# Nanobody substitutions against gamma-glutamyl-gamma-aminobutyrate hydrolase

The target is gamma-glutamyl-gamma-aminobutyrate hydrolase from an Acidobacteriota bacterium.

Target sequence: MKRPLIALPMRFSTETDNFYLRRHYAEALYQAGATPIYVPLIPESIYIEDLISRCDGVVLTGSHSDVDPARYGREPHPQLGPVIWARDEVDMLLLKAAEERQLPVLATCFGMQSLTVYRGGTLLQDIPSQVQSPIKHQQGAPSEPPSHSIRIKPDSILAQLAGGIRAQVNSHHHQAVDSVGQGLEPMAWAPDGVIEAVVNTKSEQLIMAVQWHPELSFDSDPFSRDLFAWFVARVEQRRS

Starting nanobody, numbered sequentially along the chain: EVQLVESGGGLVQAGGSLRLSCVASGITISDRVLAWYRQPPGNERDWVATISSGRTNYADSVKGRFTVSRDNAKNTLYLQMNSLEPEDTATYYCWDFEEDIWGQGTLVTVSS

All structures and binding outcomes here come from computational prediction, and none is measured.

## CDR2 position 57 and CDR3 position 100

Round 1 introduces N57Y/D100N, and the design ranks far better than the starting nanobody. Binder Asn57 hydrogen-bonds to the backbone of target Asp178 and Val180. Tyr57 instead lays its ring against target Val180 and Ile195 and hydrogen-bonds to the Gly193 backbone. In CDR3, Asn100 keeps the aspartate's contact with target Pro154 and adds a hydrogen bond to Asp155. The rest of CDR2 adjusts too, with binder Arg55 gaining a salt bridge to target Asp178.

Covering hydrophobic side chains and removing a negative charge beside an aspartate are both plausible benefits, but this round cannot separate them. Both substitutions are carried forward.

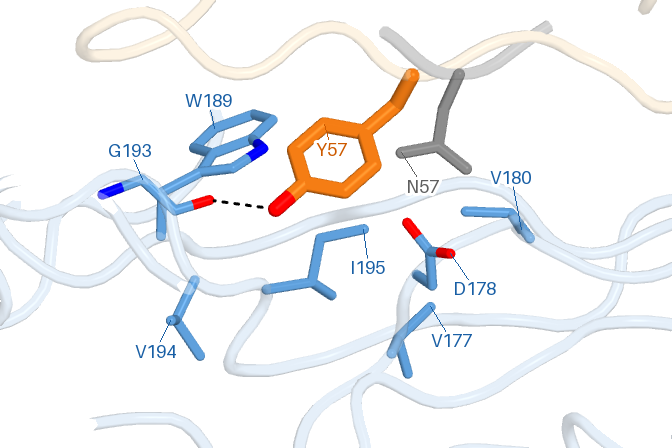
N57Y beside target Asp178, Val180, Gly193 and Ile195, with the old side chain in gray, the new one in orange and target residues in blue. Here and below, any dashes link polar atoms that lie close in one sampled model; the text follows the consensus of the predictions, so the two can differ.

## CDR1 and the neighboring CDR2 loop

In round 2, D31N ranks far worse than the best design so far and is dropped. Whether aspartate or asparagine, this CDR1 residue only grazes target Arg151. Losing a longer-range attraction to that arginine might matter, but the contacts do not explain so large an effect.

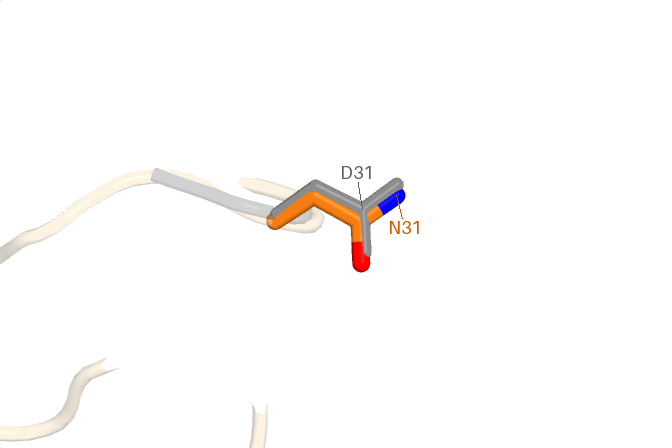
D31N, with no target residue near enough to be drawn.

Round 3 combines V33I/S53A, which is predicted to stabilize the complex. Binder Val33 rests against target Trp189, and the longer isoleucine holds that contact while also reaching Arg151. In CDR2, Ala53 gives up the serine's hydrogen bond to the target Pro191 backbone but stays against Asp192. That bond appears dispensable, although either substitution could be the source of the gain. Both become part of the best design so far.

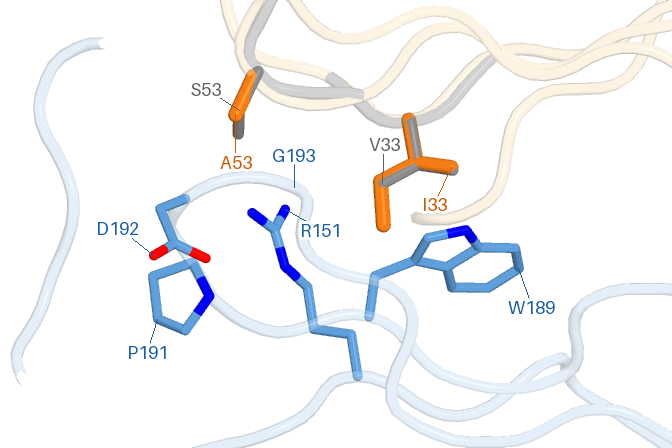
V33I/S53A with target Arg151, Trp189, Pro191 and Asp192.

Y57K, in round 4, is predicted to diminish binding sharply. Binder Tyr57 touches target Gly193 and Ile195 and hydrogen-bonds to the glycine's backbone. Lysine still touches Ile195 but turns to target Asp178, forming a salt bridge and a backbone hydrogen bond. An exposed charge pair competes with water, and here it seems a poor exchange for a rigid ring anchored at Gly193. Tyr57 stays.

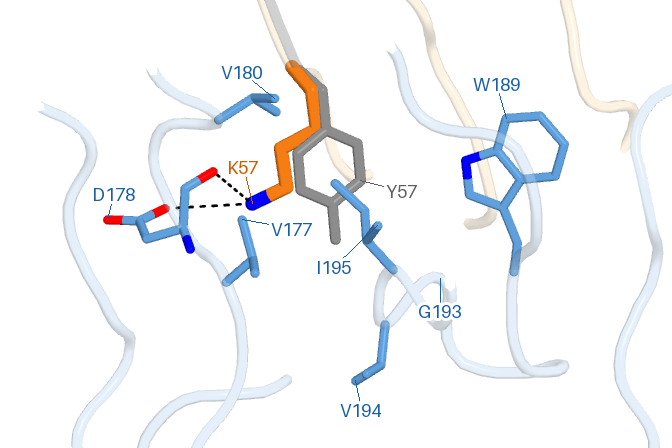
Y57K among target Asp178, Val180, Gly193 and Ile195.

## CDR2 position 55 and the CDR3 contacts around target Pro154

Round 5 tries R55P/W95F, and the pair is expected to hurt. Proline remains against target Gly193 but cannot replace the salt bridge from binder Arg55 to target Asp178. In CDR3, Trp95 spans target Lys153 and Pro154, whereas the smaller phenylalanine reaches only Pro154. Binder Ala53 and Phe97 also lose contacts, though Tyr37 gains a hydrogen bond to target Lys153. Lost charge, a constrained backbone and a smaller ring could each contribute, and neither substitution is kept.

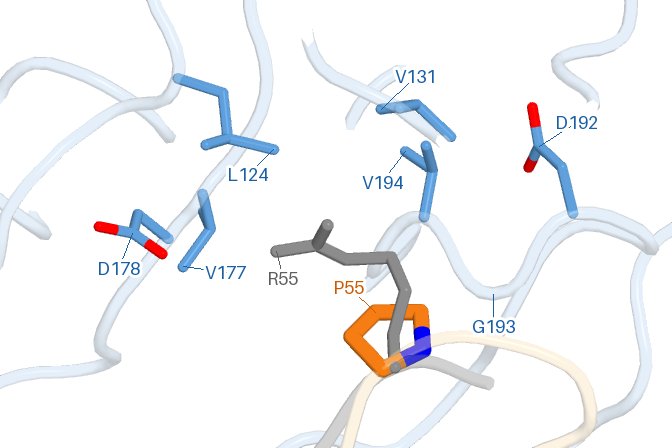
R55P near target Leu124, Asp178 and Gly193.

With F97L alone, round 6 ranks better and gives a new best design so far. Binder Phe97 lies against target Arg151, Ile152, Pro154 and Ile165. Leucine keeps Pro154 and trades the others for Trp189. Binder Ser52 also settles against that tryptophan, and binder Tyr37 gains a hydrogen bond to target Lys153. A reasonable inference is that a compact hydrophobic side chain lets the surrounding surface seat better, even though it touches less of the target itself.

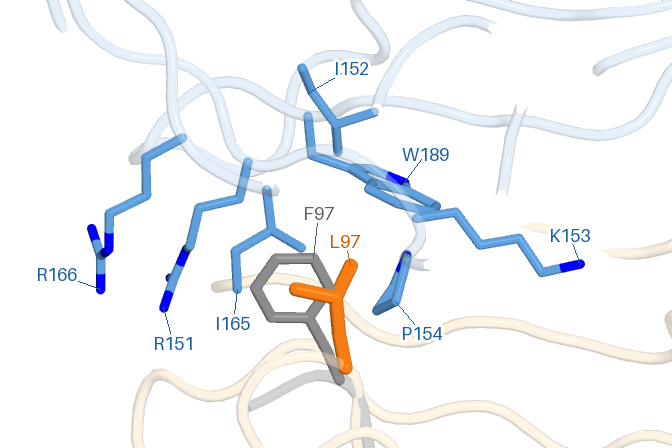
F97L with target Arg151, Ile152, Pro154, Ile165 and Trp189.

## The target surface from Asp178 to Ile195

Round 7 brings I33E/R55F, which is predicted to destabilize the complex considerably and is discarded. Binder Glu33 retains the isoleucine's contacts with target Arg151 and Trp189 and adds a salt bridge to Arg151, but binder Glu98 loses its own bridge to that arginine. Binder Phe55 extends the arginine's footprint to target Val131, Asp192 and Val194 while giving up the Asp178 salt bridge. The added contacts apparently fail to repay the lost charge pairs, and placing a carboxylate against a tryptophan may carry its own cost.

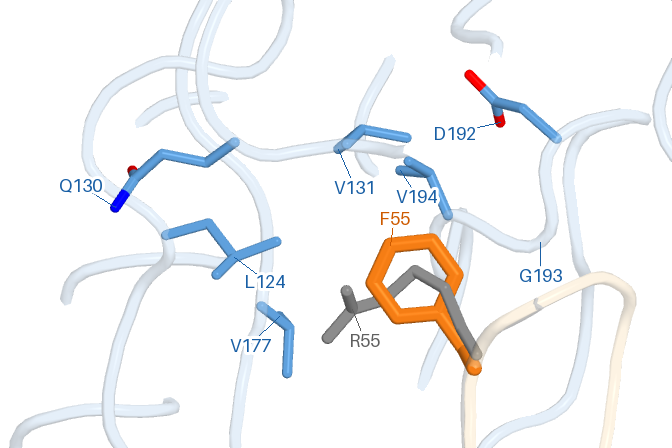
R55F beside target Leu124, Val131, Asp192, Gly193 and Val194.

In round 8, Y57W ranks far worse, so tyrosine remains. In the best design so far, binder Tyr57 fits against target Asp178, Val180, Gly193 and Ile195. Tryptophan reaches target Trp189 but leaves Val180, and its hydrogen bond goes to the backbone of Asp178 instead of Gly193. Binder Arg55 and Asp60 also slip away from target Leu124 and Gly181, respectively. This suggests that the site depends on the ring's shape and the placement of its polar group.

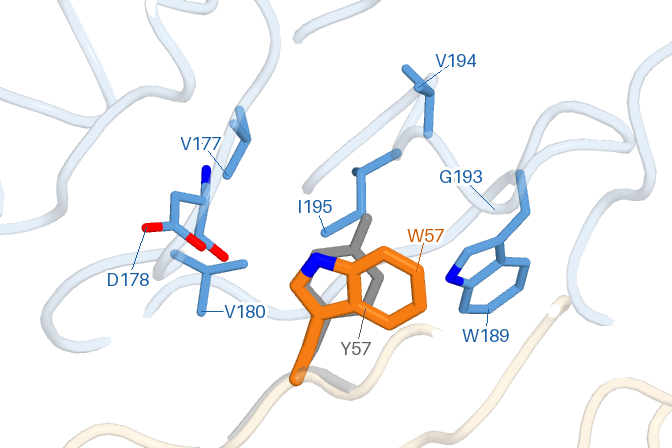
Y57W among target Asp178, Val180, Trp189, Gly193 and Ile195.

The round 9 pair, T50Y/R55N, is expected to hurt substantially. Binder Thr50 touches target Trp189, and tyrosine adds contact with Pro186 and a hydrogen bond to Glu185. Binder Asn55 hydrogen-bonds to the backbone of target Asp192 and Gly193, but lacks the arginine's Leu124 contact and Asp178 salt bridge. Losing Arg55 is a recurring suspect, although the accompanying substitution again prevents a firm assignment. Neither is retained.

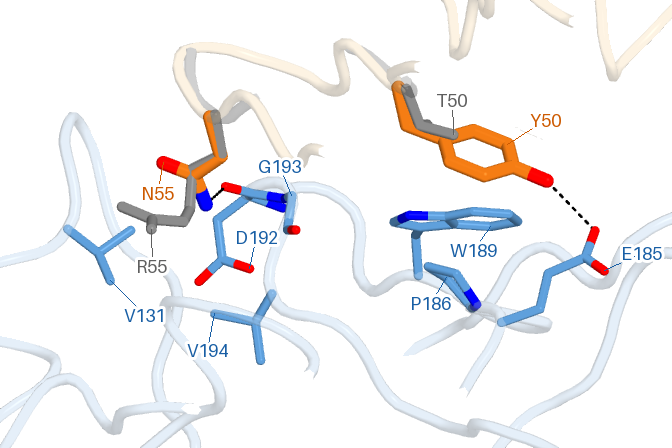
T50Y/R55N with target Glu185, Pro186, Trp189, Asp192 and Gly193.

Round 10 tests S52H, and the ranking is essentially unchanged. Histidine preserves the serine's contact with target Trp189, reaches Gly193 and hydrogen-bonds to the Ala190 backbone. Those additions may only offset the cost of stripping water from a larger polar group. The best design so far keeps Ser52.

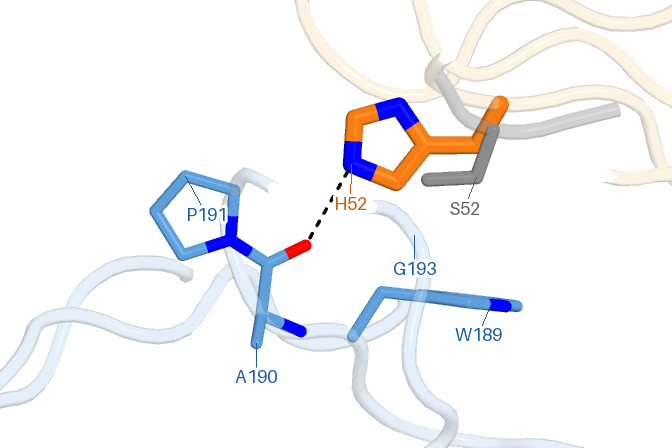
S52H next to target Trp189, Ala190, Pro191 and Gly193.

For S52R/R55K, round 11 predicts greatly diminished binding. Beforehand, binder Ser52 touches target Trp189, while binder Arg55 lies against target Leu124 and Gly193 and pairs with Asp178. Neither new side chain can be placed reliably, so there are no trustworthy contacts to explain the result. Keeping a positive charge at position 55 is insufficient in this combination, which is set aside.

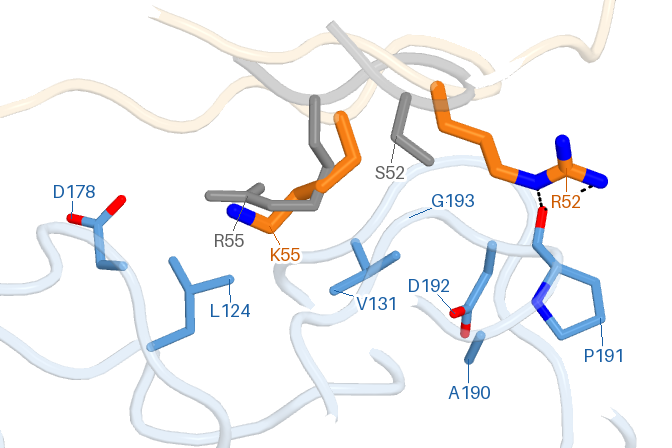
S52R/R55K with target Leu124, Asp178, Ala190, Asp192 and Gly193.

## CDR3 along target Lys153, Pro154 and Asp155

Round 12 makes L97F/N100W, which ranks far worse and is not adopted. The restored Phe97 touches target Pro154 and Trp189, as leucine does, and also Lys153, which binder Trp95 now loses. Binder Trp100 rests on target Pro154 and Asp155 without the asparagine's hydrogen bond. Round 6 already favors leucine over phenylalanine, so the reversal probably explains part of the drop. Its larger size here suggests that the bulky tryptophan adds a penalty.

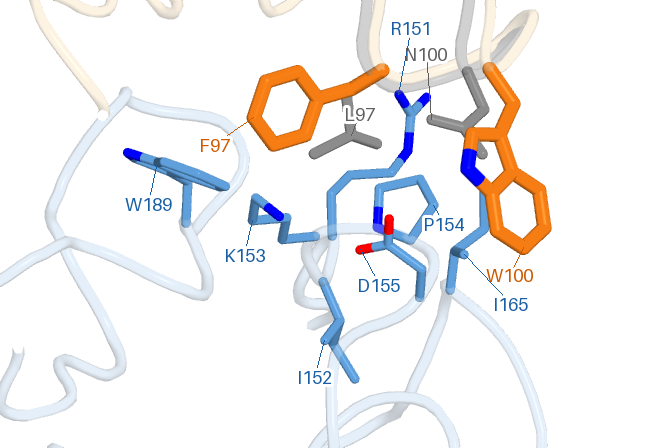
L97F/N100W near target Lys153, Pro154, Asp155 and Trp189.

W95K, the only substitution in round 13, is predicted to destabilize the complex. Binder Trp95 offers a broad, flat surface to target Lys153 and Pro154, while lysine makes no lasting contact with the target. Aromatic rings suit both proline and the hydrocarbon stem of lysine, so lost packing is the likely cause, perhaps with repulsion from Lys153. The tryptophan is retained.

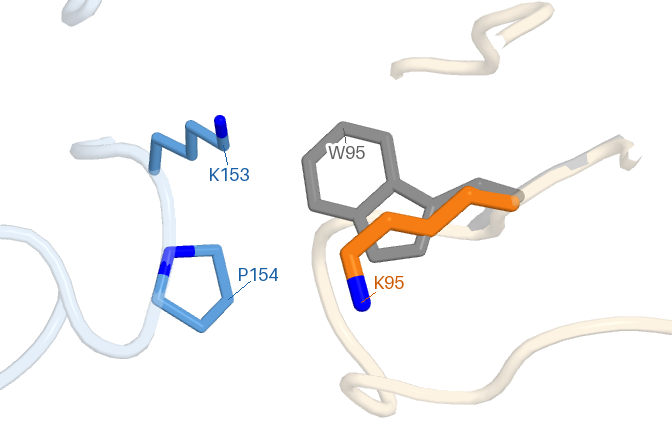
W95K beside target Lys153 and Pro154.

## CDR2 around target Trp189 and Ile195

In round 14, S52N/Y57F ranks worse than the best design so far. Where binder Ser52 sits against target Trp189, asparagine only brushes Trp189, Ala190 and Gly193. Binder Phe57 has no hydroxyl to bond with the target Gly193 backbone, and of the tyrosine's contacts it keeps only Ile195. The hydroxyl may therefore help position the whole ring, though Asn52 could share responsibility for the decline. Both substitutions are dropped.

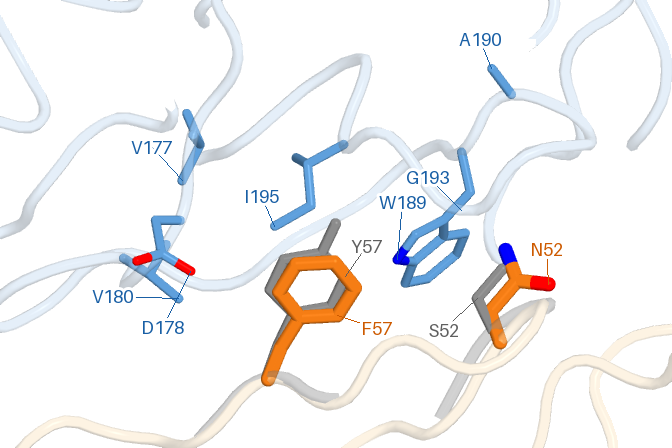
S52N/Y57F with target Val180, Trp189, Ala190, Gly193 and Ile195.

Round 15 introduces Y57D, which is expected to hurt and is not kept. The short aspartate loses the tyrosine's packing and hydrogen bond, making only glancing contact with target Asp178 and Ile195. Binder Arg55 rearranges, exchanging its salt bridge for backbone hydrogen bonds to target Val177 and Asp178. Repulsion from Asp178 may contribute, but lysine also ranks worse at this position, so loss of the tyrosine's particular fit is the more consistent explanation.

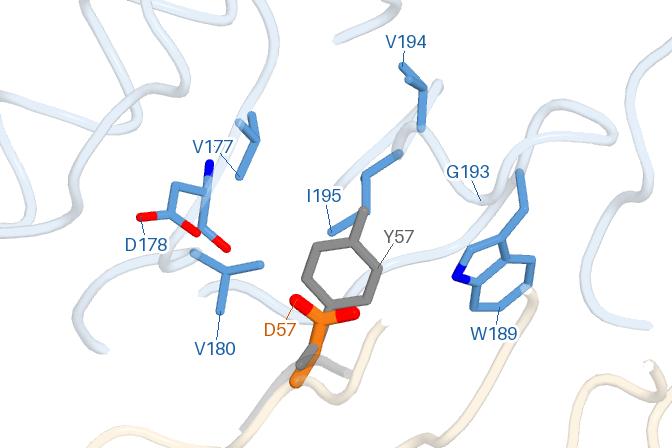
Y57D among target Val177, Asp178, Gly193 and Ile195.

S52A leaves predicted binding about the same in round 16. Alanine touches target Trp189 just as serine does, suggesting that the serine hydroxyl contributes little. Together with the histidine result, this points to some tolerance at binder position 52. With nothing gained, serine stays.

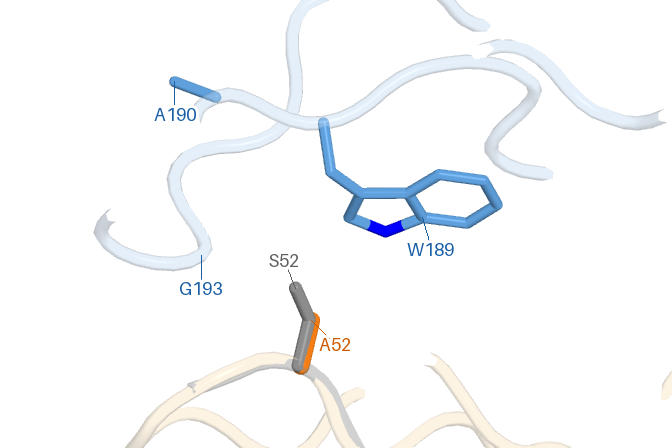
S52A next to target Trp189, Ala190 and Gly193.

Round 17 tries T50F, which is expected neither to help nor to hurt appreciably. Phenylalanine keeps the threonine's contact with target Trp189 and adds Pro186. Binder Trp47 gains a hydrogen bond to the target Leu184 backbone, while binder Asp60 loses contact with target Gly181. These small shifts may cancel, and Thr50 is retained.

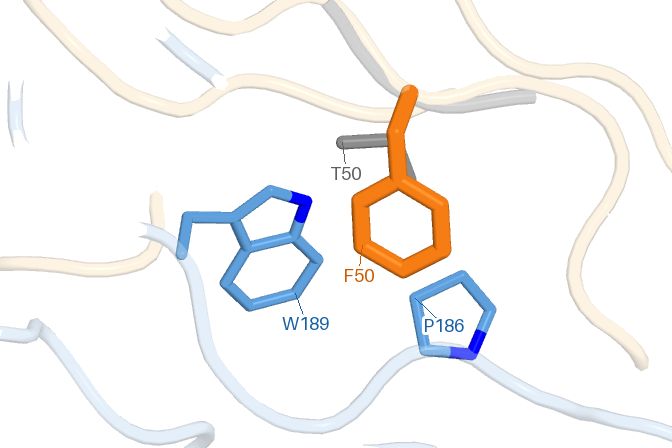
T50F beside target Pro186 and Trp189.

## The whole interface

The best design overall comes from round 6. It carries V33I/S53A/N57Y/F97L/D100N, ranks far better than the starting nanobody and has a confidently predicted interface.

Final sequence: EVQLVESGGGLVQAGGSLRLSCVASGITISDRILAWYRQPPGNERDWVATISAGRTYYADSVKGRFTVSRDNAKNTLYLQMNSLEPEDTATYYCWDLEENIWGQGTLVTVSS

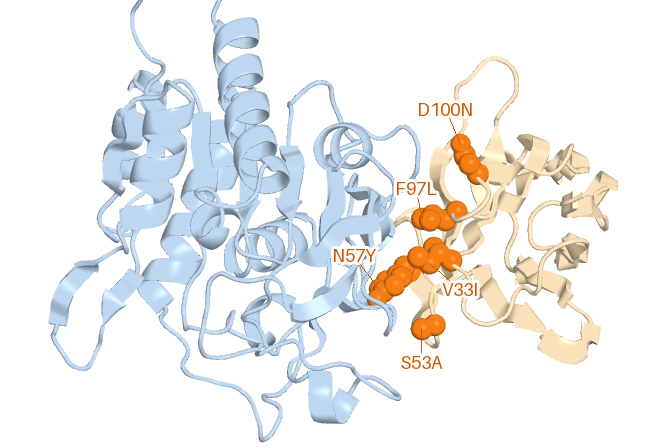
The final complex, with the target in pale blue, the binder in pale orange and side chains that differ from the start as orange spheres.

In CDR2, the predictions favor tyrosine at position 57, with its ring against target Val180 and Ile195 and a hydrogen bond to the Gly193 backbone. Lysine, tryptophan and aspartate each rank worse there. They also favor keeping binder Arg55 paired with target Asp178, although that arginine is only ever replaced alongside another residue.

Around target Trp189, the favored binder presents uncharged side chains of modest size: Ile33, Thr50, Ser52 and Leu97. Leucine outranks phenylalanine at 97, while phenylalanine at 50 and alanine or histidine at 52 are tolerated without gain. Along target Lys153 to Asp155, the preferred combination is a broad aromatic at binder position 95 and a neutral hydrogen-bonding asparagine at 100. Binder Glu98 pairs with target Arg151 and Arg166, and framework Tyr37 and Trp47 meet target Glu185, though none of these is varied.

The predictions argue against putting charges at the binder's packing positions 57 and 95, and less directly at 33. They also disfavor bulky rings at 97 and probably 100, as well as asparagine in place of Asp31, despite that residue's minimal contact. Above all, they give no support for sacrificing the tyrosine's fit or the existing salt bridges to gain extra contacts.